# An antibody at the helix and loop of arsenate reductase

A glutamine projected from a helix of the target, bacterial arsenate reductase (glutaredoxin), and offered its amide to the serines of an antibody Fv. Beside it lay an arginine, a glutamate and a leucine, and beyond them the helix ran out into a loop. All structures and binding effects described here were computed predictions, not measurements.

Target sequence: MITIYHNPRCSKSREGLQLLELEGKPFTTVKYLNEPLTKNELTTIIKKLNITPIELVRTKETVWTENYKGKQLTDDEVIEAMLKHLTLIERPIVVNGDKAVVARPAERIKEIL

Starting antibody: VH: QVQLQESGPGLVKPSETLSLTCTVSGFSASDSIIHWVRQAPGKGLEWLGVISYSGLTFYNTPFTSRLTISVDTSKNQFSLKLSSVTAADTAVYYCARLKQGALDHWGQGTLVTVSS VL: EIVLTQSPDFQSVTPKEKVTITCRASQSIGSNLHWYQQKPDQSPKLLIKHASTLQSGIPSRFSGSGSGTDFTLTINSLEAEDAATYYCQQIHNGLLTFGQGTKLEIK

Folding the sequences together gives this model.
């Protein structure tokens, strides 16, 4: 089952959604700003992405630069920051079984199909 | 109500360019993916190509040199141009909306005859 | 390119009988196969999506099954209005193909 974690207001997220539609495989869309992720869900996604939590953070966001930049944060604290401020999460994220990518560029989706 | 409607000239001379428009209503071209499909009289369905709302296209291999598909999202319109037509291009031409890998709504089709 | 091969090309059938049409893909496509009905002088109509999911408004006598390379469309207790041409379809890497079609006629 393929899932895309989607922000409709983000052009890159819309490009990822478009590529999935063109591929023709069934998928589920999660609008994570409306249906917030749990800690377990986000931790699992990061494990599937095979990245450190900081690599998923949009570090140029004002909420990050004002509240977190320059602090020595554990991986758990970075995850908690993203759960508290969902706009910090880089998007779109596409998950297929045990594999995941951040679809930037959208063509990365093909790596996990 | 979701609708797609094909329009264009019914008769085109050999070697000229066939031009068609697909006008959509009940949904927005700005978030839609449209396939073009044709059917020669008495024959099966033949896929021509696809366009996304961002203008990304894929064409069926035999048509890559002659086919152009485009979108004008402000007009809710998709267009098809097929150059250098022959009698083999005589067919009913359809546009259809893609949802989750299937074509869930089709236009009524428009017959284009290529004849001198 | 993935080739979809339907069988049979043509079948003359008796009302109320069970009819089975097959579609074979040249390589595995999972469950990403869709079925259409086209009556004479009409546009195709989506019947079944993703191998087995019945489209809203389609009679329950239609069903689909299969995965991988081998797929079937079944009409339980055929009705006269089911005389039509049936097509399977898939998309792979953005490229869409149809089967060649199966024409059903009523005896």
């Amino acid at each position: 089952m393929i899932t895309i974690y989607h922000n409709p207001r983000c052009s890159k997220s819309r490009e990822g959604l478009q590529l999935l539609e063109l591929e023709g495989k069934p998928f589920t869309t999660v609008k994570y700003l409306n249906e917030p992720l749990t800690k377990n869900e986000l931790t699992t996604i990061i494990k599937k992405l095979n990245i450190t939590p900081i690599e998923l953070v949009r570090t140029k966001e004002t909420v990050w630069t004002e509240n977190y930049k320059g602090k020595q944060l554990t991986d758990d604290e970075v995850i908690e920051a993203m759960l508290k401020h969902l706009t910090l999460i880089e998007r779109p994220i596409v998950v297929n079984g045990d594999k995941a990518v951040v679809a930037r560029p959208a063509e990365r989706i093909k790596e996990i199909l | 109500q979701v609708q797609l409607q094909e329009s264009g000239p019914g008769l085109v001379k050999p070697s000229e360019t066939l031009s068609l428009t697909c006008t959509v209503s009940g949904f927005s071209a700005s978030d839609s993916i449209i396939h073009w499909v044709r059917q020669a009289p008495g024959k099966g369905l033949e896929w021509l190509g696809v366009i996304s709302y961002s203008g990304l296209t894929f064409y069926n291999t035999p048509f890559t040199s002659r086919l152009t598909i485009s979108v004008d999202t402000s007009k809710n319109q998709f267009s098809l141009k097929l150059s250098s037509v022959t009698a083999a291009d005589t067919a009913v031409y359809y546009c259809a909306r893609l949802k989750q890998g299937a074509l869930d709504h089709w236009g009524q089709g428009t017959l284009v005859t290529v004849s001198s | 390119e993935i080739v979809l091969t339907q069988s049979p090309d043509f079948q003359s059938v008796t009302p109320k009988e069970k009819v089975t049409i097959t579609c074979r893909a040249s390589q595995s496509i999972g469950s990403n196969l869709h079925w259409y009905q086209q009556k004479p002088d009409q546009s195709p109509k989506l019947l079944i999506k993703h191998a087995s999911t019945l489209q809203s408004g389609i009679p329950s006598r239609f069903s689909g099954s299969g995965s991988g390379t081998d797929f079937t469309l079944t009409i339980n207790s055929l009705e006269a209005e089911d005389a039509a041409t049936y097509y399977c379809q898939q998309i792979h890497n953005g490229l869409l193909t149809f089967g060649q079609g199966t024409k059903l006629e009523i005896k």

Residues are numbered sequentially along each chain, and those labelled heavy-chain or light-chain belong to the antibody. Each step mutated the parent, meaning the best design so far, and was compared with it.

## The antibody loops around the site

Step 1 combined heavy-chain Tyr53Arg and Gly101His. The tyrosine had hydrogen-bonded to the backbone of target Arg14 and rested against target Gln18, while the glycine had grazed target Gly24. The pair was predicted to weaken binding greatly and was dropped. No reliable pose emerged, so the lost ring and crowding near the target loop both remained possible causes.

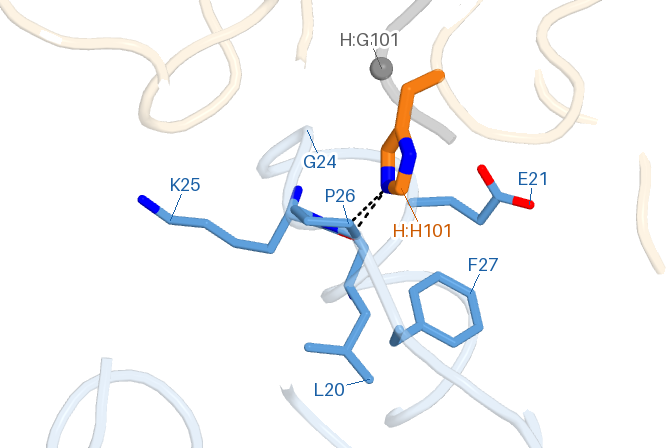
Heavy-chain Gly101His is shown near target Glu21, Gly24 and Phe27, with the old side chain gray, the new one orange and target residues blue. Here and below, any dashes link polar atoms that lie close in one sampled model; the text follows the consensus of the predictions, so the two can differ.

Step 2 made light-chain Asn32Met, replacing a CDR-L1 amide that lay against target Lys25. Predicted binding fell sharply, and the parent stayed. The variant could not be placed with confidence, leaving no contacts to explain why methionine fared poorly in this background.

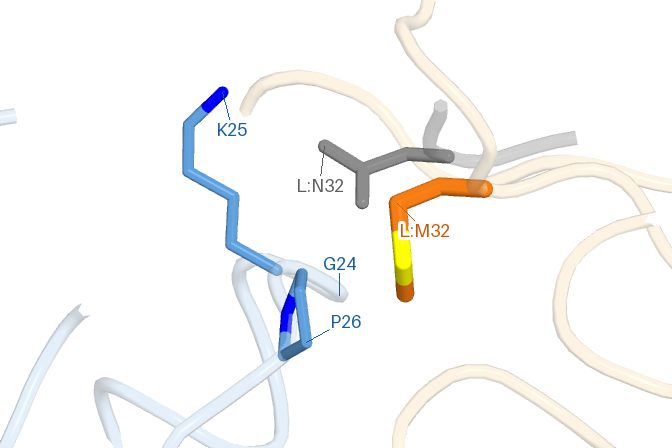
Light-chain Asn32Met is shown beside target Gly24, Lys25 and Pro26.

Step 3 joined heavy-chain Ile33Tyr, Gln100Asn and Gly101Leu with light-chain Asn32Asp. The isoleucine had packed against target Glu21 and Leu22, and the other residues had met target Phe27, Gly24 and Lys25, respectively. Binding was predicted to weaken severely, and the set was discarded. Without a dependable pose, the effect of added bulk could not be separated from that of a shorter amide or a new charge.

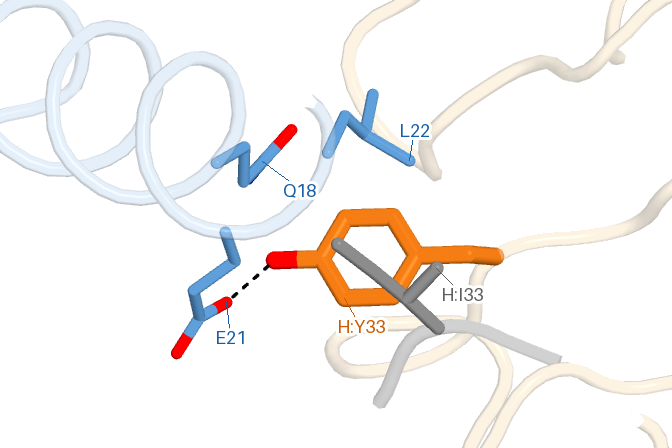
Heavy-chain Ile33Tyr appears with target Gln18, Glu21 and Leu22.

Step 4 tested heavy-chain Gln100Trp alone. This CDR-H3 glutamine had leaned on target Phe27 and hydrogen-bonded to its backbone. The mutation was predicted to weaken binding greatly and was not kept. The pose was uncertain, but a bulky indole plausibly could not reproduce the reach and hydrogen bonding of a flexible amide.

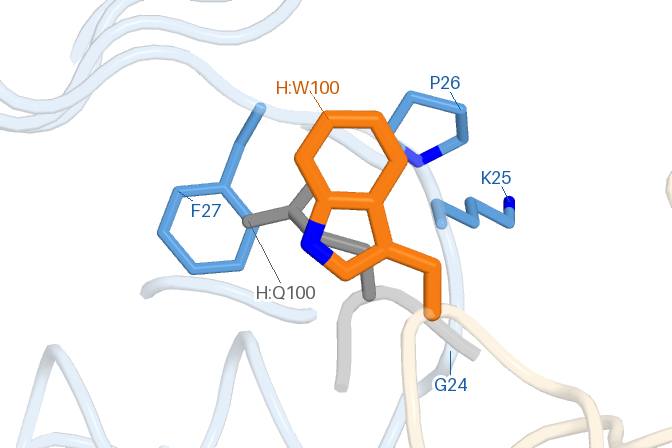
Heavy-chain Gln100Trp is shown with the target loop from Gly24 to Phe27.

Step 5 introduced light-chain Ile91Asn in CDR-L3, where isoleucine had brushed target Leu22, Glu23 and Gly24. The parent was retained, as predicted binding became far weaker. No convincing complex resulted. Burying an amide without hydrogen-bond partners is costly, so this position may have needed a nonpolar side chain.

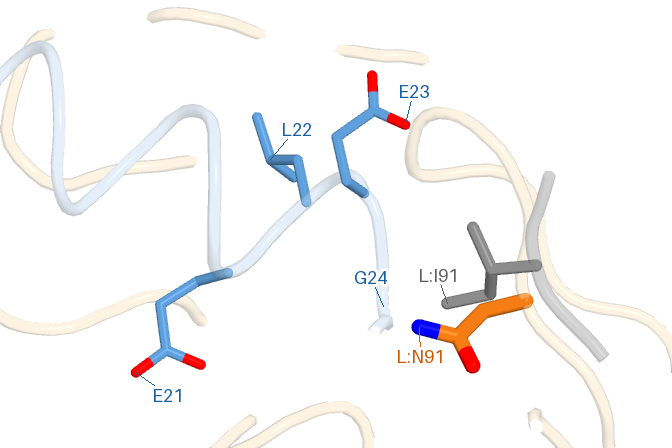
Light-chain Ile91Asn appears beside target Leu22, Glu23 and Gly24.

Step 6 combined heavy-chain Tyr53Asn, Leu56Lys and Gly101Arg with light-chain Gly94Ala. The tyrosine had engaged target Arg14 and Gln18, the leucine had covered target Leu22, and the glycines had skimmed the target from Leu22 to Gly24. A large loss of binding was predicted, and nothing was carried forward. The pose was unresolved, though trading nonpolar surface for polar and charged groups may have contributed.

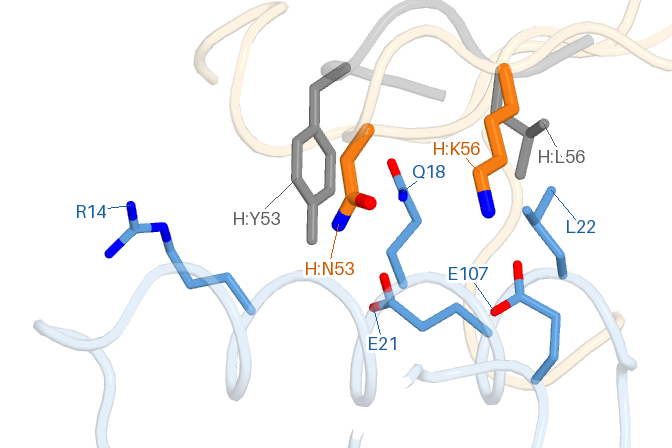
Heavy-chain Tyr53Asn and Leu56Lys are laid onto the parent's pose near target Arg14, Gln18 and Leu22.

Step 7 paired heavy-chain Gln100Ile and Gly101Thr, changing the residues that had bonded to target Phe27 and grazed target Gly24. Together they were predicted to weaken binding markedly and were set aside. There was no trustworthy pose to inspect. Both new side chains branch close to the backbone, which could have strained CDR-H3, and isoleucine has no amide to offer.

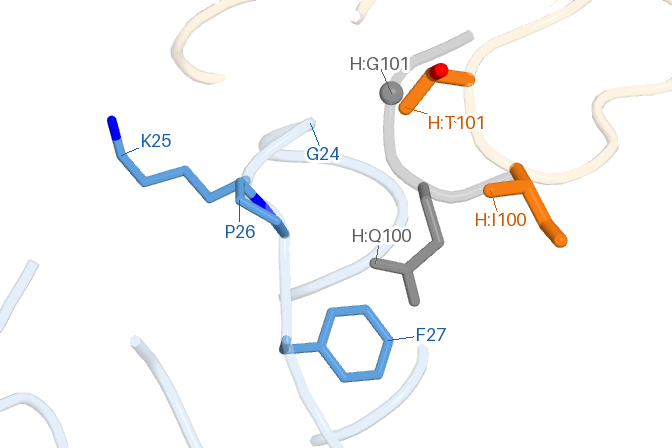
Heavy-chain Gln100Ile and Gly101Thr are shown with target Gly24 through Phe27.

Step 8 made heavy-chain Ile33Leu, Tyr53Arg and Leu56Pro plus light-chain Asn32Arg. The old heavy-chain residues had lined the target helix from Arg14 to Leu22, and the asparagine had touched target Lys25. Modelled binding was much weaker, so the parent stood. With no credible pose, placing arginines near the target's own positive charges was only one possible explanation.

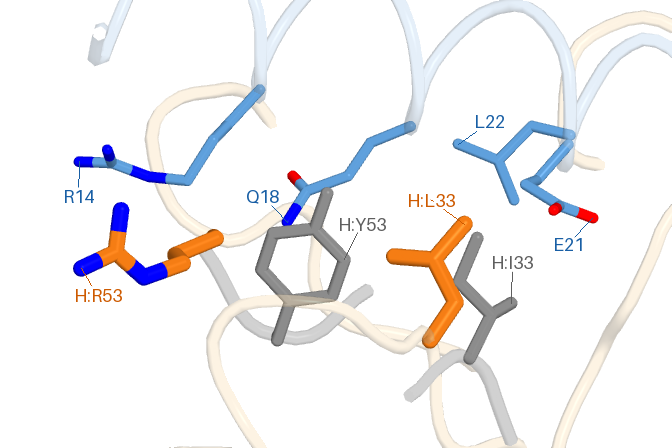
Heavy-chain Tyr53Arg and Ile33Leu appear with target Arg14, Gln18, Glu21 and Leu22.

## CDR-H2 and the target helix

Step 9 brought together heavy-chain Tyr53Asn, Ser54Leu and Gln100Leu with light-chain Asn32Tyr. The original heavy-chain residues had hydrogen-bonded to target Arg14, Gln18 and Phe27, respectively, while the asparagine had rested on target Lys25. The combination was predicted to weaken binding substantially and was dropped. Its placement was unreliable, perhaps because leucine side chains cannot replace the hydrogen bonds of serine or glutamine.

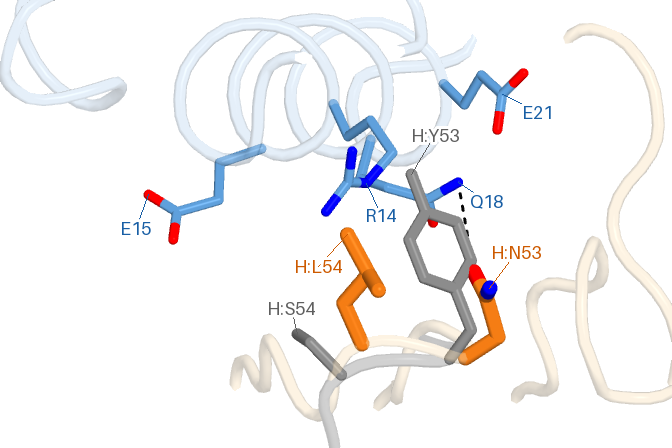
Heavy-chain Tyr53Asn and Ser54Leu are shown near target Arg14, Glu15 and Gln18.

Step 10 paired heavy-chain Tyr53Phe and Ser54Thr. The tyrosine had bonded to the backbone of target Arg14, and the serine had held target Gln18 through both backbone and side chain. The pair was predicted to strengthen binding and became the parent.

Phenylalanine packed against target Arg14 and Gln18, while threonine lost the backbone bond but kept a hydrogen bond to Gln18 and added packing. Target Arg14 gained a salt bridge with heavy-chain Asp31 and a hydrogen bond to the backbone of heavy-chain Ser30. Elsewhere, light-chain His50 bonded to the backbone of target Gly24, and heavy-chain Val50 left target Leu22. Removing the tyrosine hydroxyl may have let the arginine settle against CDR-H1, although this step could not apportion credit between the mutations.

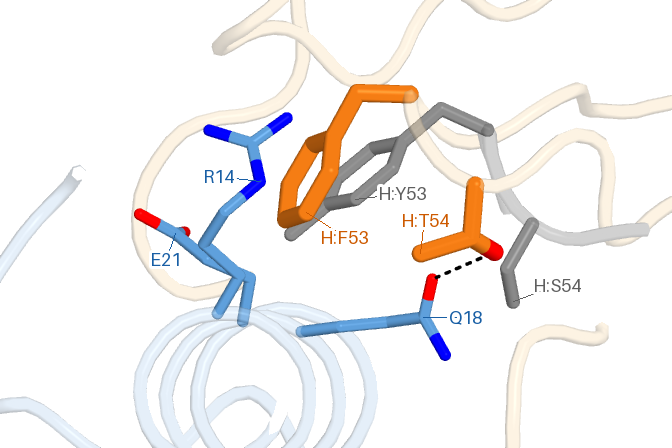
Heavy-chain Tyr53Phe and Ser54Thr are shown near target Arg14, Gln18 and Glu21.

## Where the helix meets the loop

Step 11 combined heavy-chain Ile33His with light-chain His50Met. The isoleucine had sat against target Glu21 and Leu22, and the histidine had bonded to target Gly24 and touched target Pro26. Predicted binding weakened drastically, and neither mutation was kept. No pose was secure, but the pair plausibly disturbed both nonpolar packing on the helix and contact with the loop.

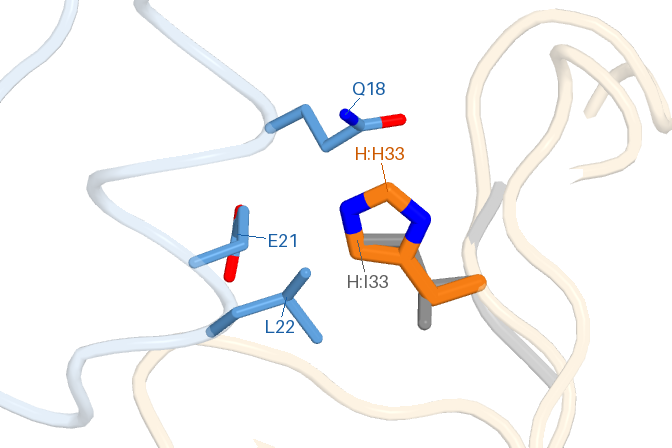
Heavy-chain Ile33His is laid onto the parent's pose beside target Gln18, Glu21 and Leu22.

Step 12 made light-chain Asn93Lys, at a residue in glancing contact with target Leu22, Glu23 and Lys110. Binding was predicted to stay about the same, and the parent was retained. The lysine's backbone hydrogen-bonded to that of target Leu22, while light-chain His50 lost its bond to target Gly24. These changes may have offset each other, and a backbone bond makes no direct use of lysine's charge.

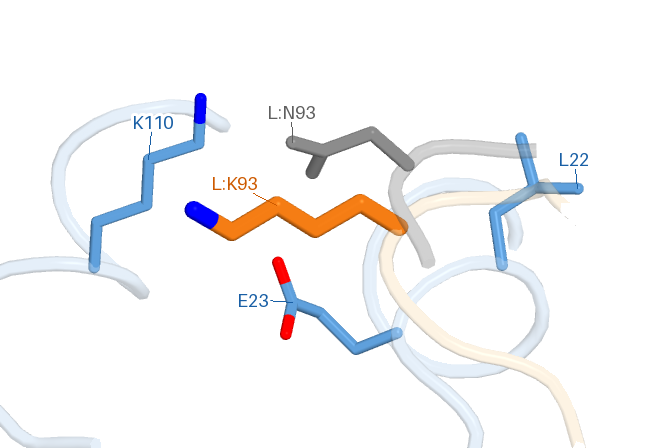
Light-chain Asn93Lys appears with target Leu22, Glu23 and Lys110.

Step 13 introduced heavy-chain Leu98Lys, where leucine had lightly touched target Glu21 and Leu22. The mutation was predicted to weaken binding greatly and was discarded. No reliable complex was obtained. A nearby glutamate does not guarantee a salt bridge, and partly burying the lysine may have cost more than any attraction repaid.

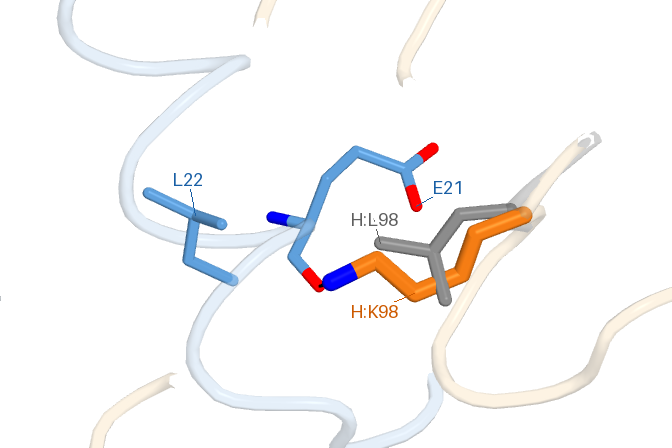
Heavy-chain Leu98Lys is shown beside target Glu21 and Leu22.

Step 14 joined heavy-chain Phe53Tyr with light-chain Asn93Lys. The phenylalanine had lain against target Arg14 and Gln18, and the asparagine had brushed target Leu22, Glu23 and Lys110. Weaker binding was predicted, so the parent remained.

The tyrosine now bonded to the backbone of target Glu15 and packed against Glu15 and Gln18, while the lysine merely grazed target Glu23. Heavy-chain packing on target Gln18 and Leu22 increased, but heavy-chain Ser30 lost its bond to target Arg14, and light-chain contacts with target Gly24 and Lys25 disappeared. Since the lysine alone had been neutral, the restored hydroxyl was the likelier cause, perhaps by shifting the antibody along the helix.

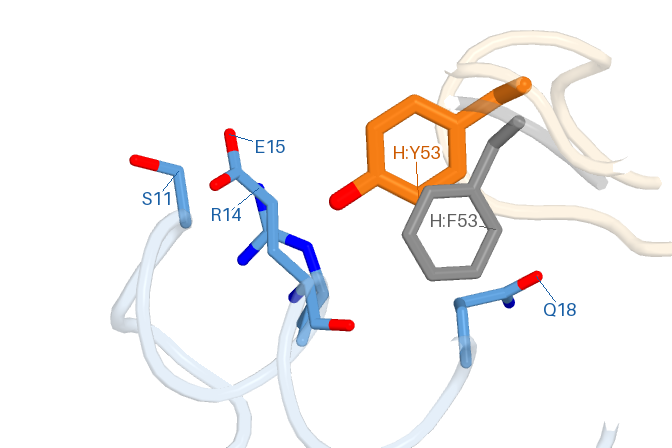
Heavy-chain Phe53Tyr is shown near target Arg14, Glu15 and Gln18, with the parent laid onto the new pose.

Step 15 tested light-chain Ile91Leu, where isoleucine had only skimmed target Leu22, Glu23 and Gly24. Predicted binding strengthened, and this variant became the parent. Leucine packed against target Leu22 and Gly24, although light-chain His50 lost its bond to Gly24. Moving the branch point outward probably brought the same nonpolar volume closer to the target, whereas asparagine here had offered a polar group.

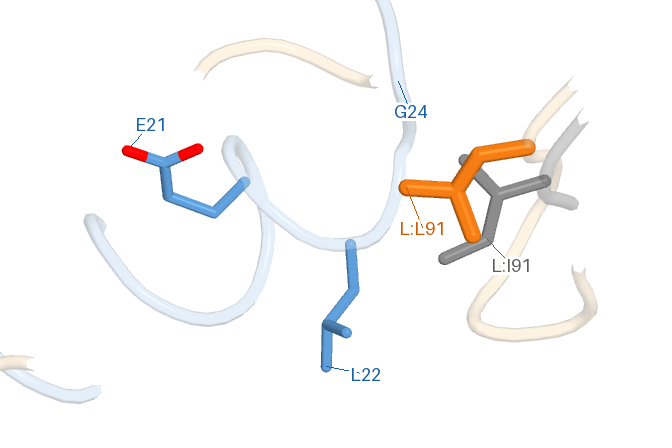
Light-chain Ile91Leu appears beside target Glu21, Leu22 and Gly24.

## The rim of the interface

Step 16 made heavy-chain Ala29Met, at a CDR-H1 position with no consistent target contact. It was predicted to weaken binding and was not adopted. Methionine found no steady contact either, yet heavy-chain Phe53 lost its packing on target Arg14, and light-chain Asn93 lost the backbone bond to target Leu22 that it had made in this parent. The larger side chain may have acted indirectly by displacing neighbouring loops.

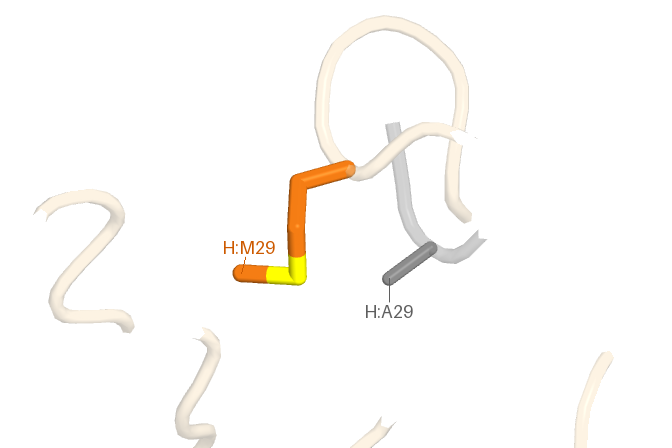
Heavy-chain Ala29Met is shown with no target residue near enough to draw.

Step 17 combined heavy-chain Leu56Ile and Lys99Leu with light-chain Asn32Met and Asn93Lys. The leucine had grazed target Gln18 and Leu22, and the lysine target Glu21. Light-chain Asn32 had rested on target Lys25, and Asn93 had bonded to the backbone of target Leu22. The set was predicted to strengthen binding and was kept.

Both heavy-chain replacements remained marginal contacts. The methionine packed against target Pro26, and the new lysine made a backbone-to-backbone bond with target Glu23. Target Gln18 gained packing from heavy-chain Ile33 and a backbone bond from heavy-chain Thr54. In exchange, heavy-chain Ser30 lost its bond to target Arg14, and light-chain His50 and Leu91 lost their packing on target Pro26 and Leu22, respectively. Light-chain Asn32Met had fared badly alone in the starting design, so its effect apparently depended on its surroundings, and no single mutation could claim this gain.

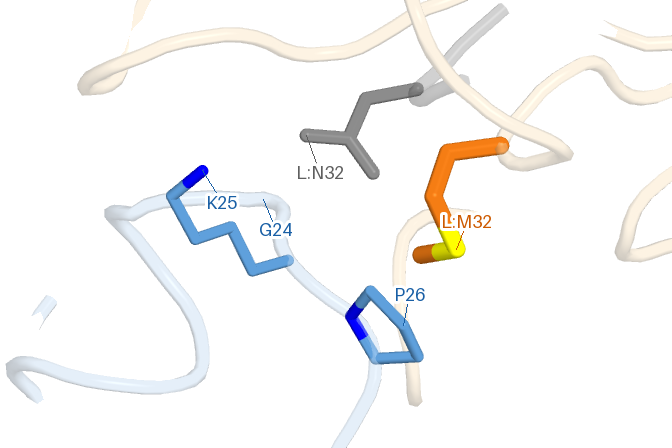
Light-chain Asn32Met appears with target Gly24, Lys25 and Pro26.

## The whole interface

Step 17 gave the best design overall, carrying heavy-chain Tyr53Phe, Ser54Thr, Leu56Ile and Lys99Leu and light-chain Asn32Met, Ile91Leu and Asn93Lys. It was predicted to bind far more strongly than the starting antibody, with moderate confidence in the modelled interface.

Final antibody: VH: QVQLQESGPGLVKPSETLSLTCTVSGFSASDSIIHWVRQAPGKGLEWLGVISFTGITFYNTPFTSRLTISVDTSKNQFSLKLSSVTAADTAVYYCARLLQGALDHWGQGTLVTVSS VL: EIVLTQSPDFQSVTPKEKVTITCRASQSIGSMLHWYQQKPDQSPKLLIKHASTLQSGIPSRFSGSGSGTDFTLTINSLEAEDAATYYCQQLHKGLLTFGQGTKLEIK

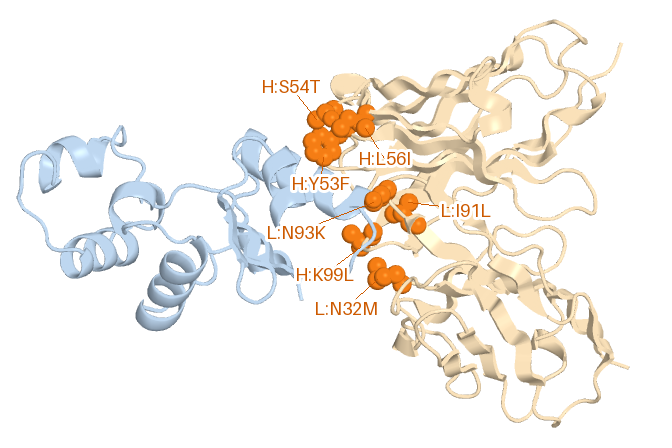
The final complex is shown with the target pale blue, the antibody pale orange and side chains that differ from the start as orange spheres.

Along the target helix, the predictions favored heavy-chain Phe53 against Arg14 and Gln18, with acidic heavy-chain Asp31 pairing with the arginine. Small hydroxyl side chains at heavy-chain Ser52 and Thr54 held target Gln18, while nonpolar heavy-chain Ile33 and Leu98 covered the patch around target Glu21 and Leu22.

Toward the target loop, they favored the long amide of heavy-chain Gln100 beside Phe27, nonpolar light-chain Leu91 against Gly24, and backbone bonds from light-chain Lys93 and Gly94 to target Glu23 and Leu22. Light-chain Met32 against target Pro26 was favored only in company with other mutations.

The predictions disfavored lysine at heavy-chain position 98, tryptophan at 100, methionine at 29 and asparagine at light-chain position 91. Every variant replacing heavy-chain Ile33 or Gly101 also fared badly, though neither was changed alone. Overall, they favored mostly small adjustments of shape that preserved hydrogen bonding to target Gln18 and the exposed backbone beyond it.